A minibinder against the Clp protease adaptor ClpS

The site on this Bacteroidota ClpS posed a problem of mixed chemistry. Aromatic and aliphatic side chains lay among acids, lysines and exposed backbone, so a partner had to cover greasy surface without stranding polar groups. The binder had 93 residues and met the site mainly with its first helix, aided by two strands and the loop between them. All structures and binding outcomes here came from computation, and none was measured.

Target sequence, possibly one domain of the protein: MSSTTPLKQRKAKTIAAIPFYLMVYNDDINTFDYVIKTLMEVCGHELPQATQCTYLIHYKGSCSVKEGAYHELLPIKELLFSKGLCAGLST

Starting binder: SLKKLRQMLAIQIFEKFLIIFLEKAQEILAEDDEDAEEKIKKLREKMKKEYVKVVAEKFGVSEDDIEVEEGGGYREDDEDEYPTMNMNIIFKN

The two are predicted to dock like this:
């Protein structure tokens, strides 16, 4: 008898247990100031974090702006979408 | 713009595929067999093909006009490792 591998022991993970990233992608339409303001308002960023994320979105193409459970992130993603940002959920 | 809206909608469609992939991958891992990684690779390829097909149909473009950039296939979180799927759609025009 040998022990199982860690992957075989993770069968209890549901979607609710999987950490997601809330991603914002570059769109070349929204200004830096608008993106910063929106991240602070919707995602609760302080100014330094929102500024750094906005830089990464523009120069690296995307940034994770919040992490959490799927159900927690989904309404935040929808709000970012309604404000004109390219937002999506990923793992 | 129309291109931005198309990209935003493709991201939303992908989210549905990601959820389905995660559920099916966990079922494969729960089967406790030696070919789980091969089954997950085949699942990822099947889901990619279907995702491209759905996107092409929705926007009235040929599948040949769509490129997919794929990311890594597994995510590590603390002491855990679980399969994921990451795809970025690029429309050629």
């Amino acid at each position: 008898m040998s022990s199982t591998t860690p992957l075989k022991q993770r069968k209890a993970k549901t979607i609710a247990a999987i950490p997601f990233y809330l991603m914002v992608y570059n769109d070349d339409i929204n200004t830096f100031d608008y993106v910063i303001k929106t991240l602070m308002e919707v995602c609760g960023h302080e100014l330094p974090q929102a500024t750094q994320c906005t830089y990464l979105i523009h120069y690296k193409g995307s940034c994770s702006v919040k992490e959490g459970a799927y159900h927690e992130l989904l309404p935040i993603k929808e709000l970012l979408f309604s404000k004109g940002l390219c937002a999506g959920l990923s793992t | 713009s129309l291109k931005k809206l198309r990209q935003m909608l493709a991201i939303q469609i992908f989210e549905k595929f990601l959820i389905i992939f995660l559920e099916k991958a966990q079922e494969i891992l729960a089967e406790d067999d030696e070919d789980a990684e091969e089954k997950i690779k085949k699942l990822r390829e099947k889901m990619k093909k279907e995702y491209v097909k759905v996107v092409a149909e929705k926007f009235g473009v040929s599948e040949d006009d769509i490129e997919v950039e794929e990311g890594g296939g597994y995510r590590e979180d603390d002491e855990d490792e679980y399969p994921t799927m990451n795809m970025n759609i690029i429309f050629k025009n």

A script chose the swaps, all in the binder, and each round was built on and compared with the running best.

Round 1. L29Q changed a helix residue with no steady target contact. R75N replaced a strand arginine that lay against target Pro19, Tyr21 and Thr91 and hydrogen-bonded to the first two. The pair was predicted to weaken binding and was dropped. Neither new residue held a contact, and the pose shifted. Lost arginine contacts were one possible cause, but the two swaps could not be separated.

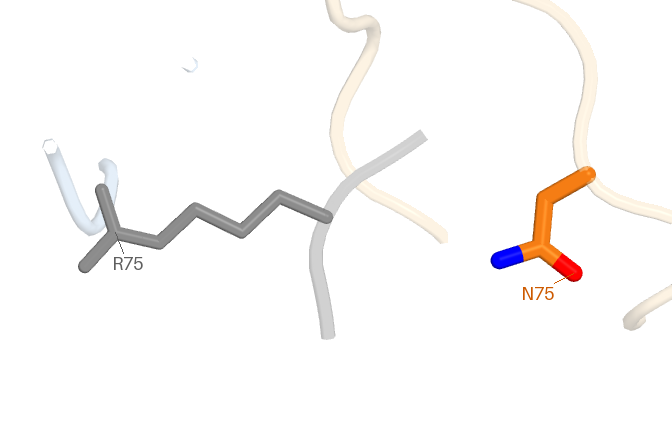
R75N, with the old binder laid onto the new pose and no target residue near enough to draw; close-ups show old side chains in gray, new ones in orange and target residues in blue. Each close-up shows one of several predicted models, with close polar atoms joined by dashes; the discussion ignores those that don't recur across predictions.

Round 2. D32Q altered a loop residue clear of the target, and Y82W enlarged a ring resting on target Lys13, Ile18 and Pro19. The result was predicted to be neutral, so the starting design stayed. Trp82 touched the same three residues, suggesting that tyrosine already covered the useful surface.

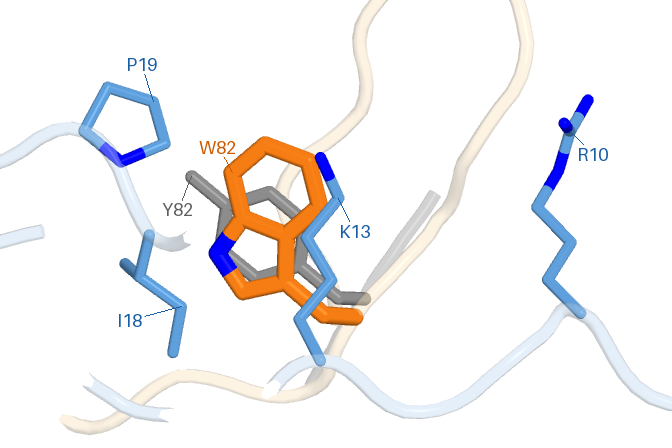
Y82W with target Arg10, Lys13, Ile18 and Pro19.

Round 3. E23M replaced a residue touching target Ile15, L29V one without a steady partner, and D80S a loop aspartate salt-bridged to target Lys13. Predicted binding was essentially unchanged, and none was kept. Met23 still met target Ile15, Val29 reached target Arg10 through Ala12, and Ser80 touched target Lys11. The salt bridge was apparently dispensable, or the new contacts offset its loss.

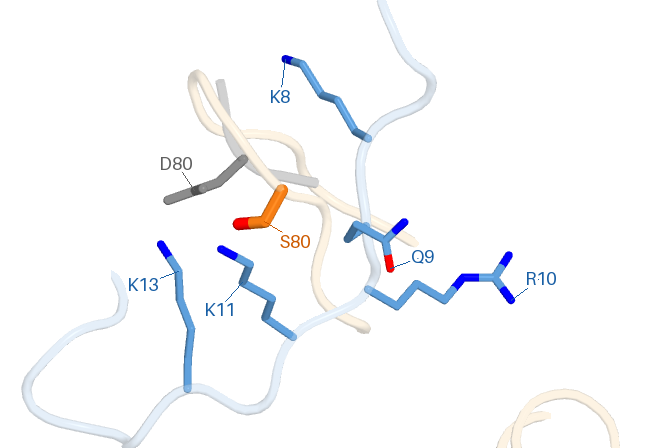
D80S with target Lys8, Gln9, Arg10, Lys11 and Lys13.

Round 4. L22Y changed a leucine nestled against target Ile15, Ile18 and Phe20. It came with D33N, at a position without contacts, and E81K, at one that grazed target Arg10. The set was predicted to be strongly deleterious and was discarded. Tyr22 lost target Phe20 and lay toward target Lys13 and Thr14, bonding to the former's backbone. The ring may have fitted the leucine's niche poorly, though a new lysine near this basic stretch could also have hurt.

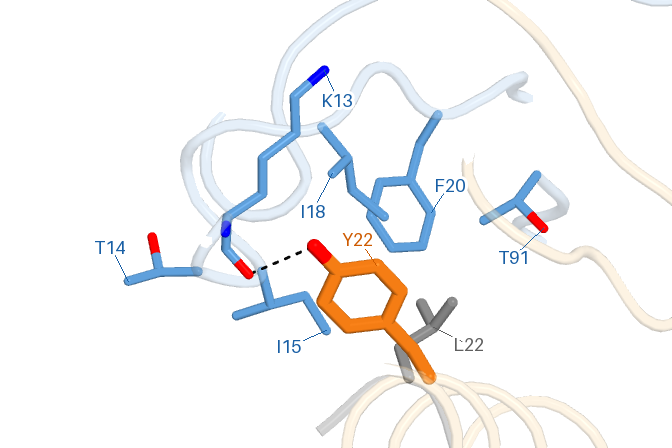
L22Y with target Lys13, Thr14, Ile15, Ile18 and Phe20.

Round 5. I19E put an acid where isoleucine had leaned on target Phe20 and Tyr70, while A30T changed a residue off the interface. Binding was predicted to weaken sharply, and the running best stood. Glu19 left both rings and touched only target Ile15. A carboxylate is costly to strip of water, which probably made it a poor partner for this aromatic patch.

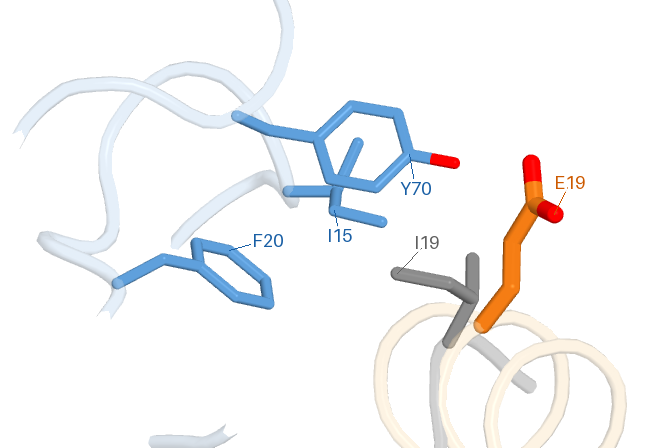
I19E with target Ile15, Phe20 and Tyr70.

Round 6. K4Q replaced a lysine that formed a salt bridge with target Asp27, bonded to the backbone of target Gly84, and touched target Ile29 and Cys86. L22F revisited the leucine on target Ile15, Ile18 and Phe20. Together they were predicted to be strongly deleterious and were rejected. Gln4 kept only its packing on target Asp27 and Ile29. Phe22, like tyrosine before it, gave up target Phe20, hinting that ring shape was the trouble, although either swap could have caused the loss.

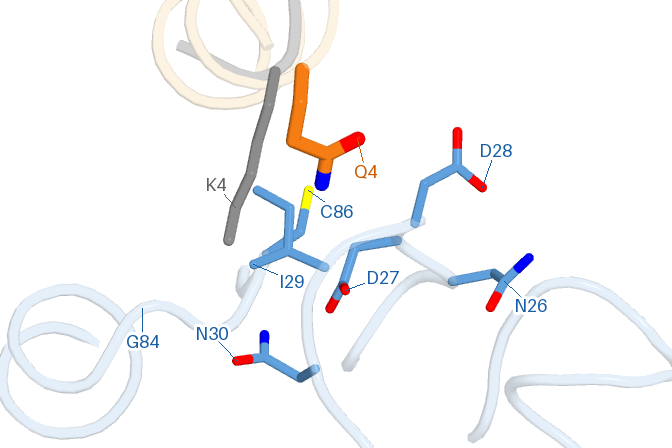
K4Q with target Asp27, Ile29, Gly84 and Cys86.

Round 7. Q12M removed hydrogen bonds to target Lys77 and the Ala87 backbone. E15T removed an acid paired with target Lys77 and resting on Leu89, and L18W enlarged a residue on target Ser90. The trio was predicted to weaken binding greatly and was set aside. No reliable pose emerged, so new contacts could not be read. Losing both partners of the target lysine while adding bulk mid-helix was a plausible cause.

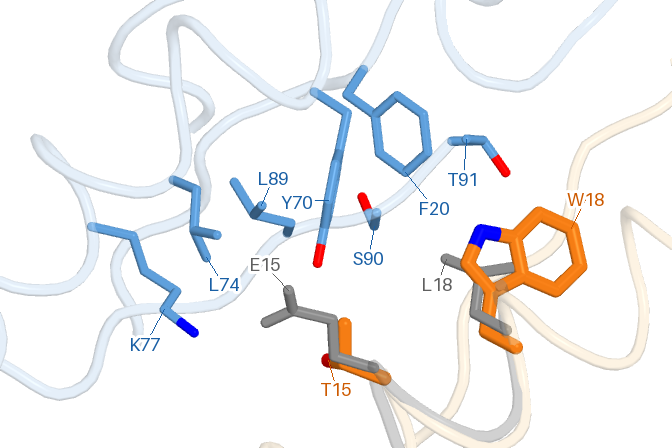
E15T and L18W, laid onto the earlier design's pose, with target Phe20, Tyr70, Lys77, Leu89 and Ser90.

Round 8. Q7K added charge at a helix position with no steady contact, and D80R reversed the charge paired with target Lys13. This combination was predicted to be beneficial and became the running best. Lys7 bonded to the backbone of target Asn26 and lay along target Cys86, while Arg80 held nothing. The gain probably came from the lysine, whose long chain could pack while its amine reached a backbone oxygen.

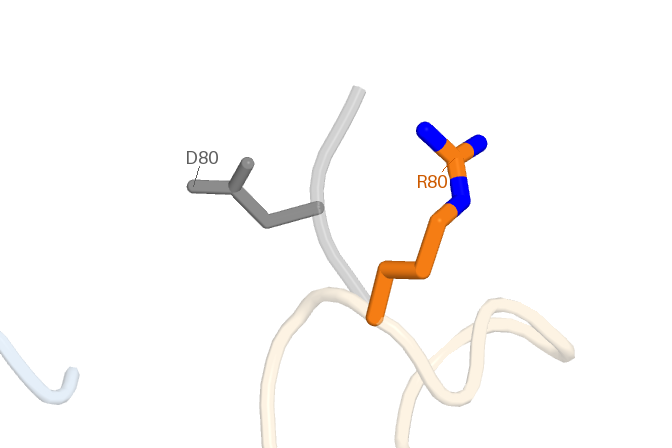
D80R, with the old binder laid onto the new pose and no target residue close enough to appear.

Round 9. E27Q changed a residue without contacts, and R75G removed the side chain engaging target Pro19 and Tyr21. The predicted effect was neutral, and neither was retained. Gly75 made no steady contact. The arginine thus seemed less important than its many contacts implied, which cast doubt on it as the cause of the loss in round 1.

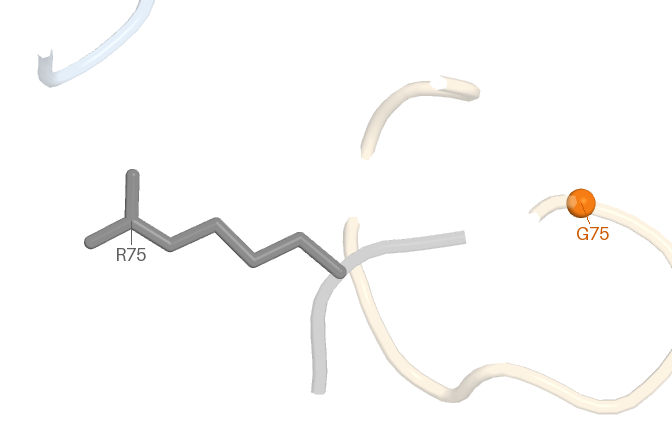
R75G, with the old binder laid onto the new pose and no target residue within drawing range.

Round 10. K4Y replaced the lysine engaging target Asp27, Ile29 and Gly84. E23M changed the residue on target Ile15, and R75H the arginine on target Pro19 and Tyr21. Binding was predicted to stay about level, leaving the running best in place. Tyr4 lost the salt bridge but kept the packing and the bond to target Gly84, so reach may have mattered more than charge. Met23 stayed on target Ile15, and His75 found no partner.

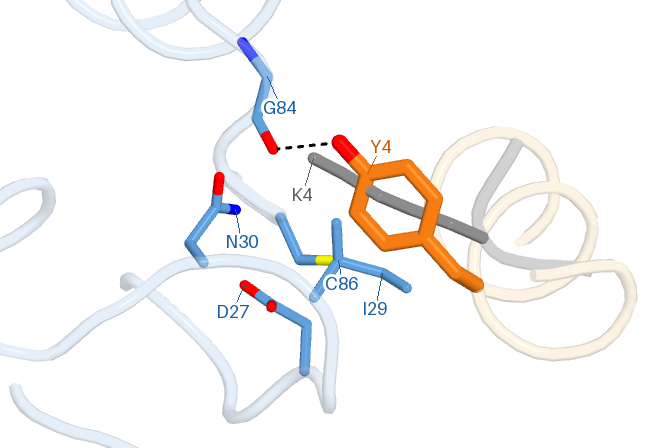
K4Y with target Asp27, Ile29, Gly84 and Cys86.

Round 11. K4A and K7E replaced the two lysines that between them held target Asn26, Asp27, Ile29, Gly84 and Cys86. E81D shortened the acid grazing target Arg10. The swaps were predicted to be deleterious and were dropped. None of the new residues made steady contact, and the pose moved. Alanine was probably too short, and glutamate ill suited to backbone oxygens and nearby target acids.

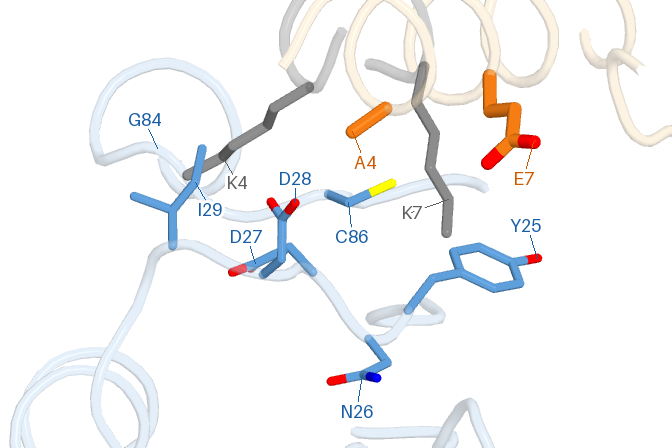
K4A and K7E with target Asn26, Asp27, Asp28, Ile29, Gly84 and Cys86.

Round 12. I11A trimmed a side chain seated on target Tyr25 and Cys86, and E81S replaced the glutamate at the fringe of target Arg10. A large weakening of binding was predicted, and both were discarded. Ala11 only brushed target Ala87, Ser81 only brushed target Thr4 through Pro6, and binder Gln12 lost its backbone bond. Lost hydrophobic packing under the helix was the likelier explanation, though it was not tested alone.

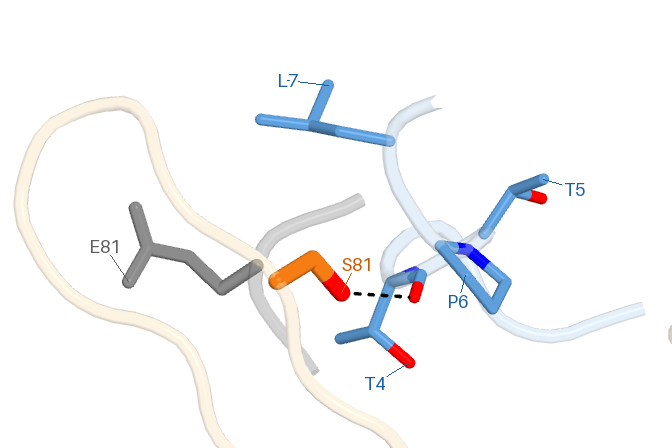
E81S with target Thr4, Thr5, Pro6 and Leu7.

Round 13. A10S and R80Y changed a helix residue and a loop residue, neither with a steady contact. They were predicted to strengthen binding and were carried forward. Ser10 stayed clear of the target, but Tyr80 settled on target Gln9 and Lys11. Binder Glu76 and Asp77 picked up target Lys8, and binder Glu81 paired backbones with target Lys11. An uncharged ring likely suited this basic stretch better than arginine, letting the loop draw close.

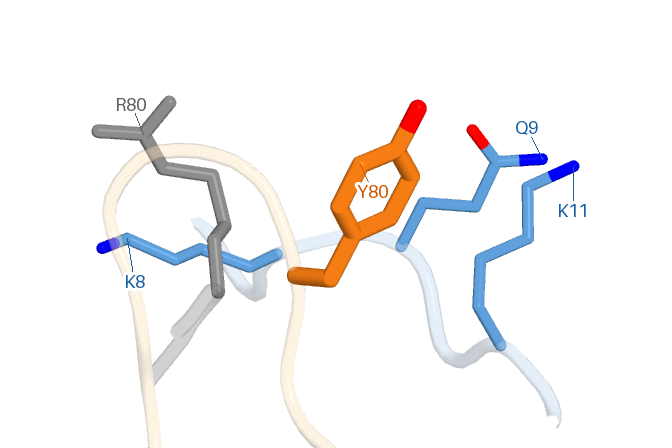
R80Y with target Lys8, Gln9 and Lys11.

Round 14. Q12L replaced a glutamine that bonded to target Lys77 and Ala87 and touched target Phe81. K39E lay off the interface in the second helix, and E79D shortened a loop acid skimming target Lys8 and Gln9. The set was predicted to be deleterious and was not kept. Leu12 retained only target Phe81, and Asp79 skimmed only target Lys8. The contacts could not single out a cause.

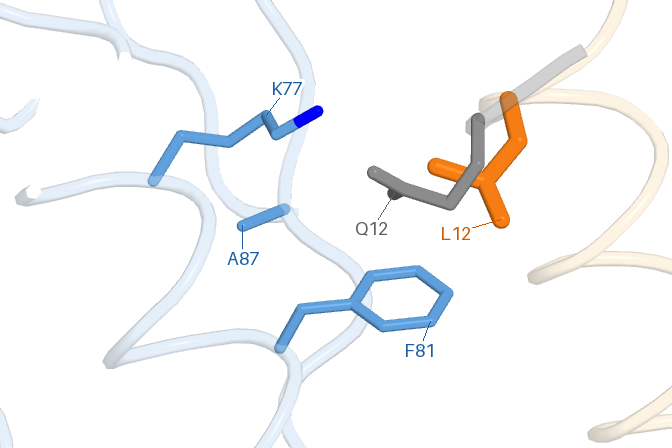
Q12L with target Lys77, Phe81 and Ala87.

Round 15. Q12L and E79D were applied to the same glutamine and loop acid, this time without K39E. Weaker binding was predicted, and the running best held. Leu12 again touched only target Phe81, Asp79 had no steady partner, and binder Lys7 slid from target Asn26 and Cys86 to Tyr25. K39E was therefore not needed for the loss, but both remaining swaps stayed suspect.

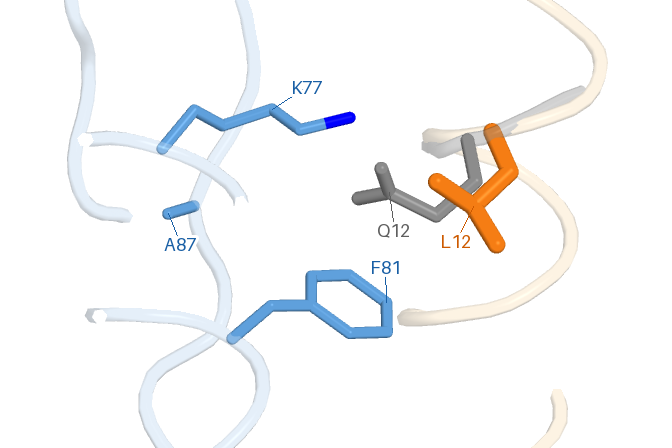
Q12L, here made without K39E, beside target Lys77, Phe81 and Ala87.

Round 16. I40V trimmed a second-helix residue away from the target, and E79D shortened the acid near target Lys8 and Gln9. The pair was predicted to weaken binding and was rejected. Asp79 remained marginal, while binder Glu81 lost its backbone pairing with target Lys11. E79D was common to three losses, so it may have altered the loop's shape, though its own contacts explained little.

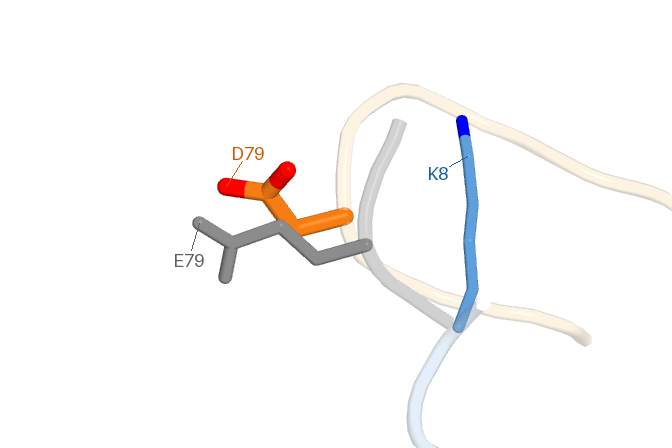
E79D with target Lys8.

Round 17. K7T shortened the lysine on target Asn26 and Cys86, and Y80D restored aspartate where the ring had covered target Gln9 and Lys11. This was predicted to be deleterious, and the running best was unchanged. Thr7 reached nothing, while Asp80 formed a salt bridge with target Lys11. That ion pair evidently did not make up for the lysine and ring together.

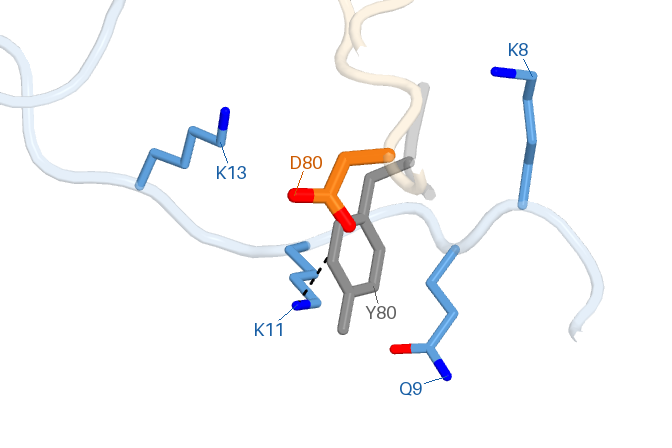
Y80D with target Lys8, Gln9, Lys11 and Lys13.

Round 18. Q12L replaced the glutamine on target Lys77, Phe81 and Ala87, now alongside A56L, off the interface, and N86D, at a strand position grazing target Ser90. The three were predicted to be beneficial and formed the new running best. Asp86 hydrogen-bonded to target Ser90, Leu12 rested on target Phe81, and Leu56 made no target contact. Binder Ile11 gained target Ala87 and binder Leu18 gained target Phe20. The new bond and closer packing may have helped. Leucine at 12 was at least tolerated, which pointed further toward E79D in the earlier losses.

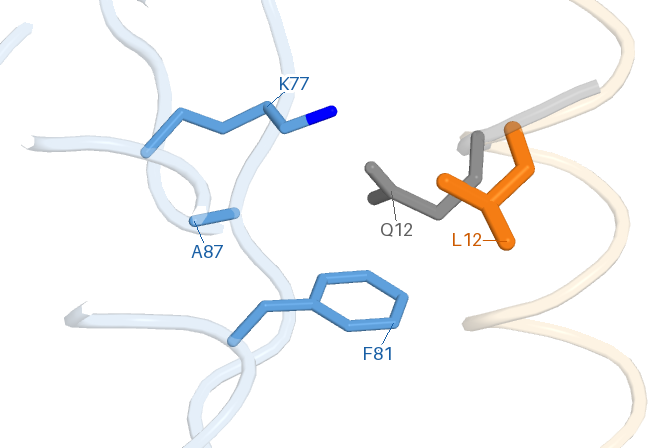
Q12L, here made with A56L and N86D, beside target Lys77, Phe81 and Ala87.

Round 19. L18P replaced a mid-helix leucine lying on target Phe20, Ser90 and Thr91, and M87F a strand residue just reaching target Tyr25. They were predicted to weaken binding severely and were discarded. Pro18 only grazed the leucine's partners, and Phe87 had no steady contact. Proline lacks the amide hydrogen that a helix needs, so it probably disturbed the helix as well as shedding packing.

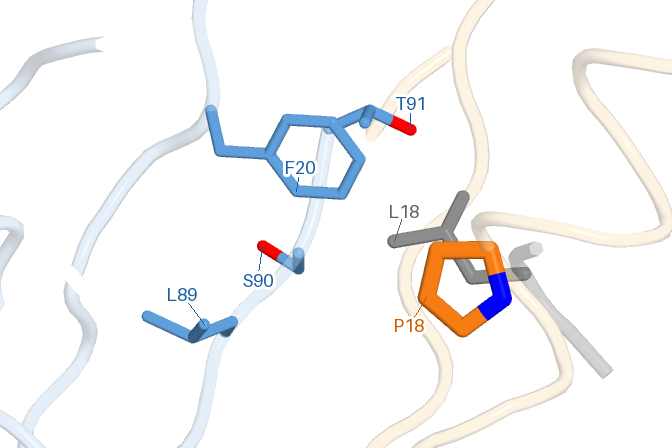
L18P with target Phe20, Leu89, Ser90 and Thr91.

The best design overall came from round 18 and differed from the start by Q7K, A10S, Q12L, A56L, D80Y and N86D. It was predicted to bind far more strongly than the starting binder, with a confidently modelled interface.

Final binder: SLKKLRKMLSILIFEKFLIIFLEKAQEILAEDDEDAEEKIKKLREKMKKEYVKVVLEKFGVSEDDIEVEEGGGYREDDEYEYPTMDMNIIFKN

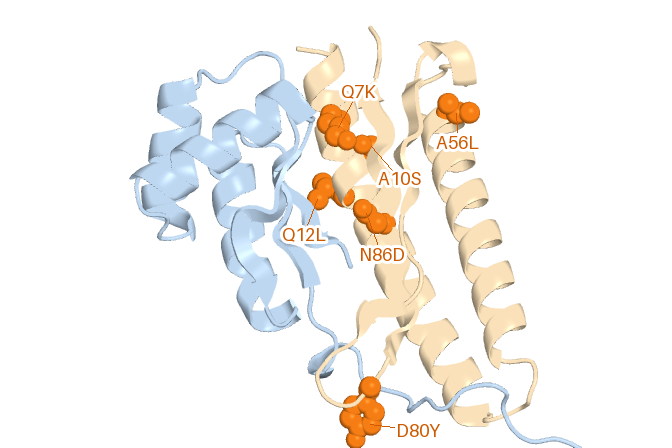
The whole final complex, with the target in pale blue, the binder in pale orange and side chains that differ from the start as orange spheres.

Since every round combined swaps, the preferences of single positions remained inferences. The predictions favored an unbroken helix with an aliphatic face: binder Ile11 on target Tyr25 and Cys86, and binder Leu18, Ile19 and Leu22 around target Phe20. Alanine at 11, proline at 18, an acid at 19 and rings at 22 all accompanied large predicted losses. Binder Glu15 paired with target Lys77 throughout the retained designs, and leucine at 12 was acceptable against target Phe81.

At the start of the helix, the predictions favored long side chains able to pack and donate hydrogen bonds: lysine or tyrosine at binder position 4, near target Asp27 and Gly84, and lysine at 7, near target Tyr25 and Cys86. Short or acidic replacements fared worse. Along the target's basic stretch, they favored rings at binder positions 80 and 82, with glutamate left at 79 and, less clearly, at 81. Binder Asp86 offered an acceptor to target Ser90, while positions 23 and 75 tolerated change. Overall, the predictions favored well-fitted hydrophobic packing and backbone hydrogen bonds more consistently than exposed salt bridges.